Side-chain requirements for a nanobody against Marinomonas CsrA

The site considered here, on the translational regulator CsrA from Marinomonas, poses a problem of mixed chemistry. A helix presents leucine and alanine beside glutamates and lysines, and the neighbouring strands and loops add further acidic groups. A binder must cover the nonpolar patch while accommodating the charges around it. All structures and binding changes described here are computed predictions, not experimental observations.

The target sequence is MLILTRRIGETIMIGDEIEVTVSGIKSNLIRIRTATPTLLTQTRKVGQAINIGDNISVEILSVKGMQVRLGITAPRDIAVHREEIYLKIKAEQSGAIASLAH

The starting nanobody is QVKLEESGGGLVQAGRSLRLSCAASEHIFSLDIIGWFRQAPGKERESVAVIIIEFDRISYADSVKGRFTISRDNAKKTLYLQMNSLKPEDTAVYYCAAFSKRSGREWSWGQGTQVTVSS

The predicted pose of the binder on its target:
């Protein structure tokens, strides 16, 4: 299980095909948008999970303010990254980068 | 896939300036990454300047910081690279490239424009 923190509007990449976005927090309900490529919006409470296919789950571990801790379970051969890190990796793979500021 | 076409390369003396242009077949704001890359003969291709579009984050190679400026004109679907204080080591083929998660999750590359800086 990989643990990641996301704020409202932020996205996790699971492999190259799956996008998971925290789209809202209303009281104890967390709205999650997934694109696989089918777009689906689901609402979950802490301790509940979203299943994606047979092998991937995204669990709501905790909520603090506008931050949500997510537990991602996926096969070992599927990389899981915060979206900004995913894009940074893509840019680095296309050419040698001495540094990316920020 | 987005089509990219570079222009503005040429032969210039060291210390002078050039501006490169990259015409895109799609709106730049619909892409995830767009940037300038370069390859000198016998060297690996390297990133020069990139924009991660959603986060409006611009990054430069250390070797060009303070001399080069990446910019865009969304209305014209054009990316620019202003290259000031050019040095002989800036001599390379310069490529415009873009990445989009929605367009096959692959990089699209222009054909390149030659920049040659004489001492």
């Amino acid at each position: 299980m990989l643990i990641l923190t996301r704020r409202i509007g932020e996205t996790i990449m699971i492999g190259d095909e799956i996008e998971v976005t925290v789209s809202g927090i209303k009281s104890n309900l967390i709205r999650i948008r997934t694109a696989t490529p089918t777009l689906l919006t689901q609402t979950r409470k802490v301790g509940q999970a979203i299943n994606i296919g047979d092998n991937i789950s995204v669990e709501i571990l905790s909520v603090k303010g506008m931050q949500v801790r997510l537990g991602i379970t996926a096969p070992r051969d599927i990389a899981v990254h915060r979206e900004e890190i995913y894009l940074k990796i893509k840019a680095e793979q296309s050419g040698a980068i001495a540094s990316l500021a920020h | 896939q987005v089509k990219l076409e570079e222009s503005g390369g040429g032969l210039v003396q060291a210390g002078r300036s050039l501006r490169l242009s990259c015409a895109a077949s799609e709106h730049i704001f619909s892409l995830d990454i767009i940037g300038w890359f370069r390859q000198a003969p016998g060297k690996e291709r390297e990133s020069v300047a990139v924009i991660i579009i959603e986060f409006d984050r611009i990054s430069y190679a250390d070797s060009v910081k303070g001399r080069f400026t990446i910019s865009r004109d969304n209305a014209k679907k054009t990316l620019y690279l202003q290259m000031n204080s050019l040095k002989p080591e800036d001599t390379a083929v310069y490529y415009c490239a873009a990445f989009s998660k929605r367009s096959g999750r692959e990089w699209s590359w222009g054909q390149g424009t030659q920049v040659t800086v004489s001492s």

Residues are numbered sequentially along each chain, without an antibody numbering scheme. Each variant is built on, and compared with, the best design so far, called the reference.

The swap S59N, in the binder's CDR2, is expected to weaken the complex. Ser59 packs against the target's Leu100, whereas the asparagine variant cannot be placed on the target with confidence, so no particular contact explains the loss. The starting design remains the reference.

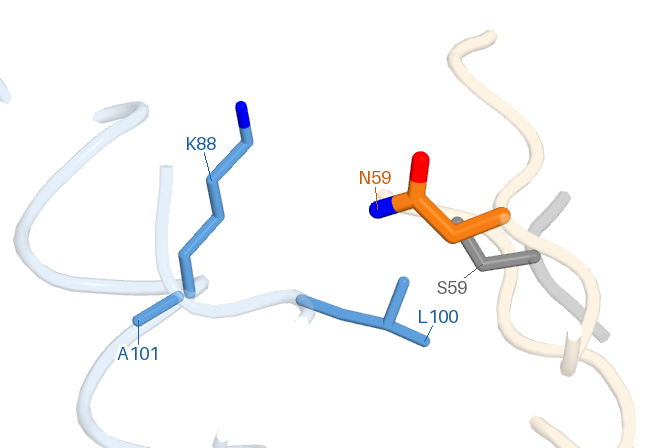
S59N near the target's Lys88, Leu100 and Ala101, with the old side chain in gray, the new one in orange and target residues in blue. The close-ups each come from a single predicted structure, whose polar contacts are dashed; a bond that most other predictions lack is treated as absent in the text.

When S59G is introduced, predicted binding holds about steady. Glycine has no side chain and only grazes the target's Leu100, which suggests that the serine's packing contributes little. The swap is not kept.

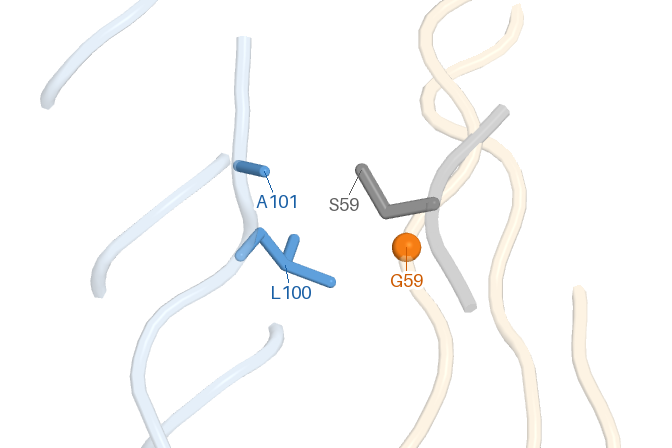
S59G beside the target's Leu100 and Ala101.

The S59E variant gives roughly unchanged predicted affinity. Glutamate trades the packing on the target's Leu100 for a glancing contact with Lys88, and the binder's Arg57 now lies near that like-charged lysine. No salt bridge forms at position 59, and serine stays.

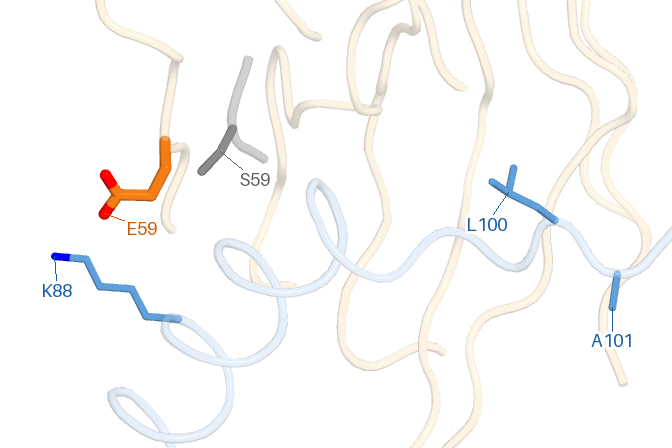
S59E with the target's Lys88, Leu100 and Ala101.

In terms of modelled binding, D32N in CDR1 together with F99Y in CDR3 is neither a gain nor a loss. Asn32 packs on the target's Leu87 as aspartate does. Tyr99 keeps the ring's contacts with Leu87 and Lys90, and hydrogen-bonds to the target's Tyr86 where phenylalanine packs against it. The swaps may each be neutral or may cancel, and the pair is set aside.

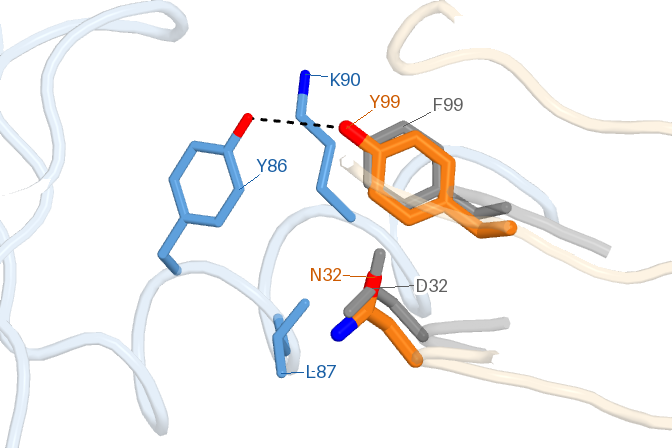
D32N and F99Y with the target's Tyr86, Leu87 and Lys90.

Combining F55Y in CDR2 with W107F in CDR3 is expected to strengthen the complex. Phe55 packs only on the target's Glu84, while tyrosine also packs on Glu83 and hydrogen-bonds to it and to the backbone of Thr11, linking helix and strand. Phe107 retains the tryptophan's contacts with the target's Ala91 and Ser94 and adds Lys90. Elsewhere the binder's Ser59, Lys101 and Arg105 lose some packing. The hydroxyl is a plausible source of the gain, though this variant cannot separate the swaps. Both enter the reference.

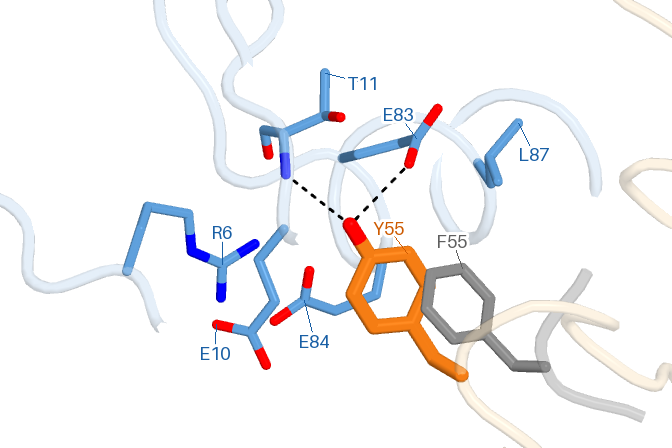
F55Y among the target's Arg6, Glu10, Thr11, Glu83, Glu84 and Leu87.

With R105P in CDR3, predicted binding declines. Arginine hydrogen-bonds to the backbone of the target's Asp16, packs on Glu17 and forms a salt bridge with Glu19. Proline instead packs on Asp16 and makes a backbone hydrogen bond to Lys90. The interface shifts, gaining some packing but losing the hydrogen bonds from the binder's Arg45 and Tyr55 to the target backbone. This acidic patch probably prefers a long cation, although proline may also distort the loop. Arginine is retained.

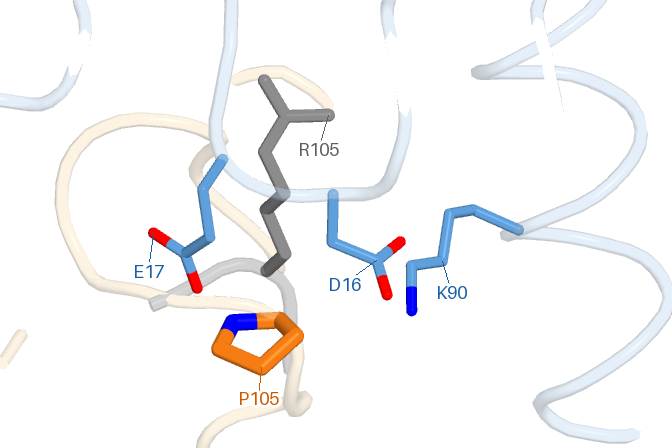
R105P with the target's Asp16, Glu17 and Lys90, the old binder laid onto the new pose.

The variant carrying R57I, F99Y and S103L shows a predicted gain in affinity. In CDR2, Ile57 packs on the target's Glu84 in place of the arginine's salt bridge. In CDR3, Tyr99 packs on the target's Leu87 as phenylalanine does, and position 103 has no steady contact before or after. The binder's Arg105 also loses its packing on Glu17. These contacts do not explain the gain or assign it to any one swap. All three are carried forward.

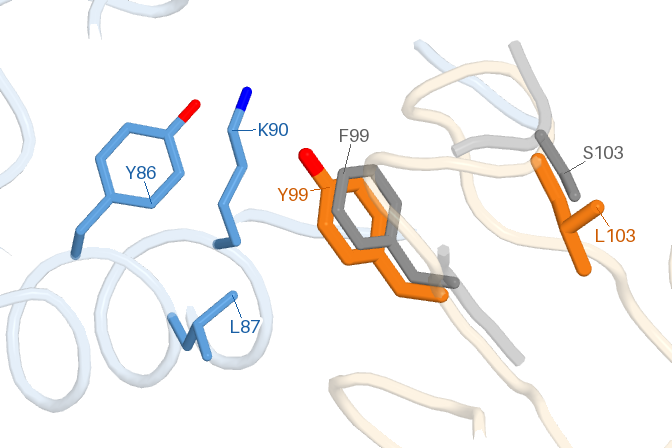
F99Y and S103L with the target's Tyr86, Leu87 and Lys90.

For predicted binding, E106D is about level with the reference. Neither acid makes a lasting target contact from this CDR3 position, so shortening the side chain presumably matters little. Glutamate stays.

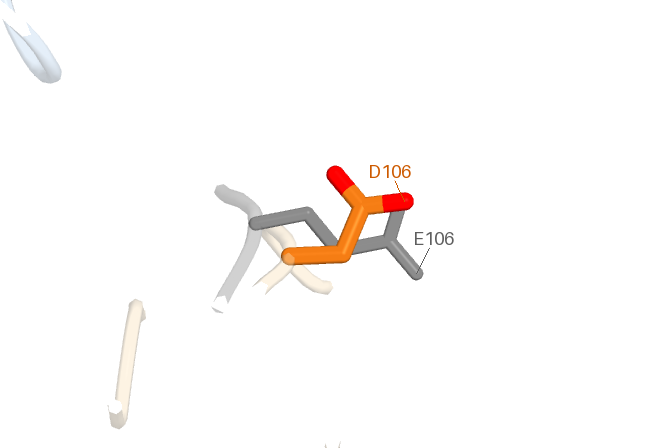
E106D, with no target residue close enough to be drawn.

Y55R is expected to weaken the complex greatly. Tyrosine packs on the target's Glu10, Glu83 and Glu84 and hydrogen-bonds to Thr11 and Glu83. Arginine gives up most of this, keeping Glu84 and forming a salt bridge with it, but approaching the target's like-charged Arg6. The binder's Ile57 also loses contact with Glu84. Positive charge appears to be a poor substitute for the phenol here, and the swap is dropped.

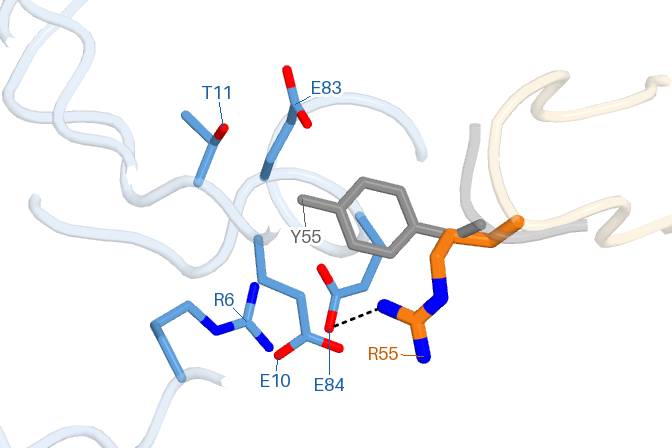
Y55R among the target's Arg6, Glu10, Thr11, Glu83 and Glu84.

When D32T and Y99F are introduced together, predicted binding falls sharply. Threonine still packs on the target's Leu87 and removes the aspartate's like-charge approach to Glu83. However, the ring at 99 exchanges Leu87 for Lys90, and the binder's Lys101 stops packing on the target's Met13 and Glu19. Loosened CDR3 contacts may outweigh the relief of repulsion. Neither swap is kept.

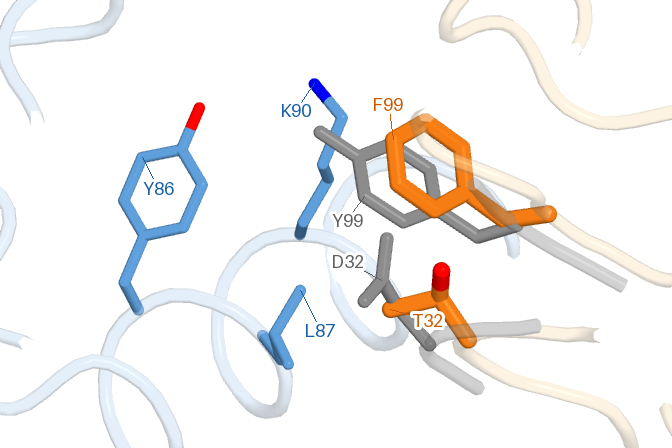
D32T and Y99F with the target's Tyr86, Leu87 and Lys90.

Pairing D32T with I57G gives a large predicted loss of affinity. Thr32 again packs on the target's Leu87, while glycine forfeits the isoleucine's contact with Glu84. The binder's Tyr99 loses Leu87, and Lys101 again loses its packing on Met13 and Glu19. This recurrence casts suspicion on the threonine without isolating it. The reference is unchanged.

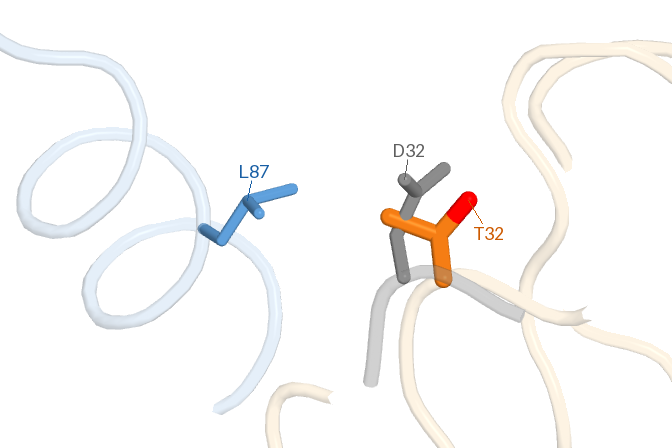
D32T beside the target's Leu87.

In terms of computed binding, Y55F is a long step backward. Phenylalanine still packs on the target's Glu83 and Glu84, but loses Glu10 and the hydrogen bonds to Glu83 and the Thr11 backbone. Since only the hydroxyl is removed, this variant isolates its importance, and it supports a role for Tyr55 in the earlier paired gain. Tyrosine is retained.

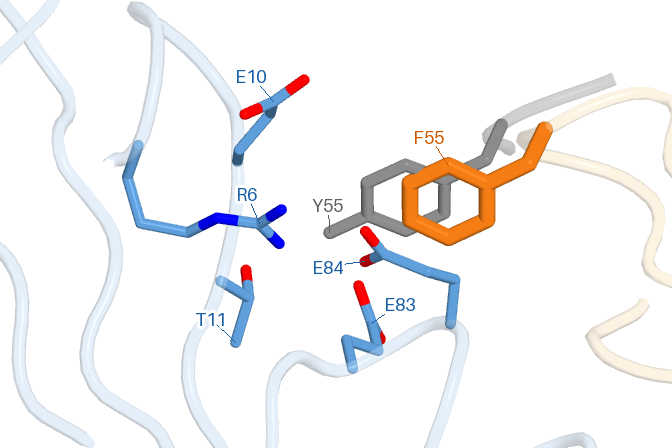
Y55F among the target's Arg6, Glu10, Thr11, Glu83 and Glu84.

E54H, in CDR2, is expected to strengthen the complex. The binder's Glu54 lies close to the target's Glu83, whereas histidine makes no steady contact. The benefit therefore probably comes from removing a repulsion between acids. Histidine joins the reference.

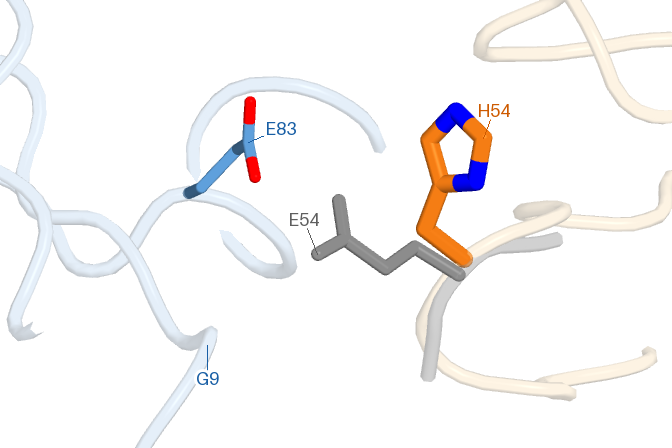
E54H near the target's Gly9 and Glu83.

When H54K is then introduced, predicted binding improves. Where histidine has no stable partner, lysine forms a salt bridge with the target's Glu83 and hydrogen-bonds to Thr11 and the backbone of Gly9. The progression from acid to largely neutral ring to cation is consistent with a site that rewards positive charge and hydrogen-bond donors. Lysine is carried forward.

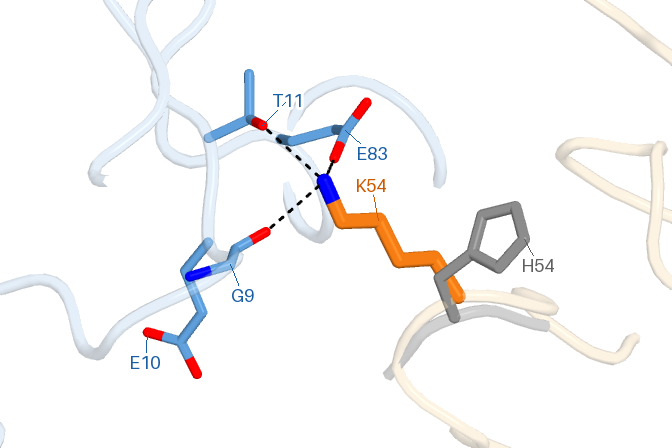
H54K with the target's Gly9, Glu10, Thr11 and Glu83.

The variant combining D32I and S59A shows a large predicted loss of affinity. Ile32 packs on the target's Leu87, and position 59 merely shifts a faint contact from Leu100 to Lys88. As with Thr32, the binder's Lys101 loses its packing on Met13 and Glu19, and Tyr99 again loses Leu87. Threonine and isoleucine both branch at the beta carbon, unlike aspartate and the apparently tolerated asparagine, so branching may disturb CDR3. This remains an inference, because position 32 never changes alone. The pair is discarded.

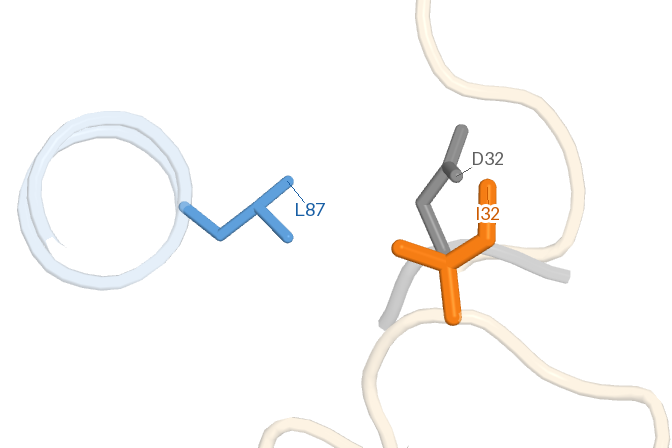
D32I beside the target's Leu87.

For predicted binding, Y55M, S59R and K101V together fall far below the reference. Methionine lacks the hydroxyl of Tyr55, arginine adds bulk and charge at a marginal contact, and valine cannot reproduce Lys101's salt bridge with the target's Glu83 and is much shorter than the chain that reaches Met13 and Glu19. The variant has no reliable modelled arrangement on the target, so the loss cannot be apportioned. None of these swaps is kept.

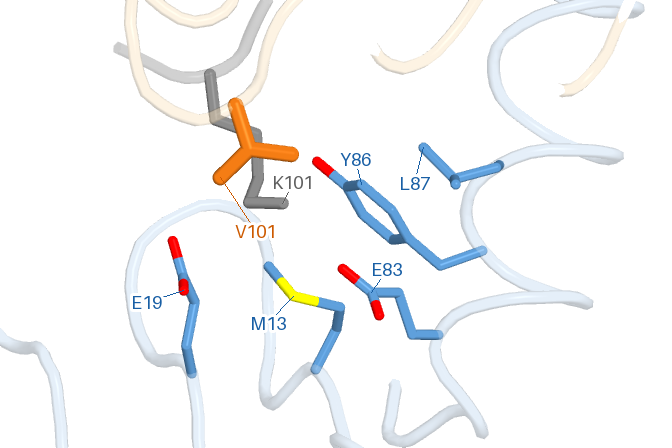
K101V with the target's Met13, Glu19, Glu83, Tyr86 and Leu87.

The best design overall is the reference established by H54K. It differs from the start by E54K, F55Y, R57I, F99Y, S103L and W107F, has a confidently modelled interface, and is predicted to bind far better.

Its sequence is QVKLEESGGGLVQAGRSLRLSCAASEHIFSLDIIGWFRQAPGKERESVAVIIIKYDIISYADSVKGRFTISRDNAKKTLYLQMNSLKPEDTAVYYCAAYSKRLGREFSWGQGTQVTVSS

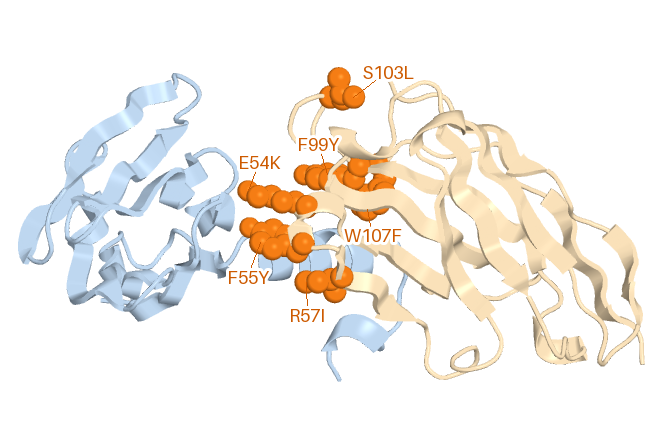
The final complex, with the target in pale blue, the binder in pale orange and side chains that differ from the start as orange spheres.

The predictions favor a binder that surrounds the target's Glu83 with cations and hydrogen-bond donors. The clearest preferences are lysine at binder position 54 and tyrosine at 55, both of which also reach the strand around the target's Thr11. The binder's Lys101 pairs with Glu83 too, though it is never tested alone, and Arg105 serves the acidic loop at Asp16 and Glu17. Along the helix, the binder's Ile33, Ile52, Ile57, Tyr99 and Phe107 supply nonpolar and aromatic packing from the target's Glu84 to Ser94, with framework residues Phe37, Arg45 and Trp109 meeting the far end.

The predictions disfavor an acid at binder position 54, phenylalanine or arginine at 55, proline at 105 and asparagine at 59, although 59 tolerates glycine or glutamate and 106 accepts either acid. More tentatively, they disfavor beta-branched residues at 32, where aspartate remains the best-supported choice despite lying near the target's Glu83.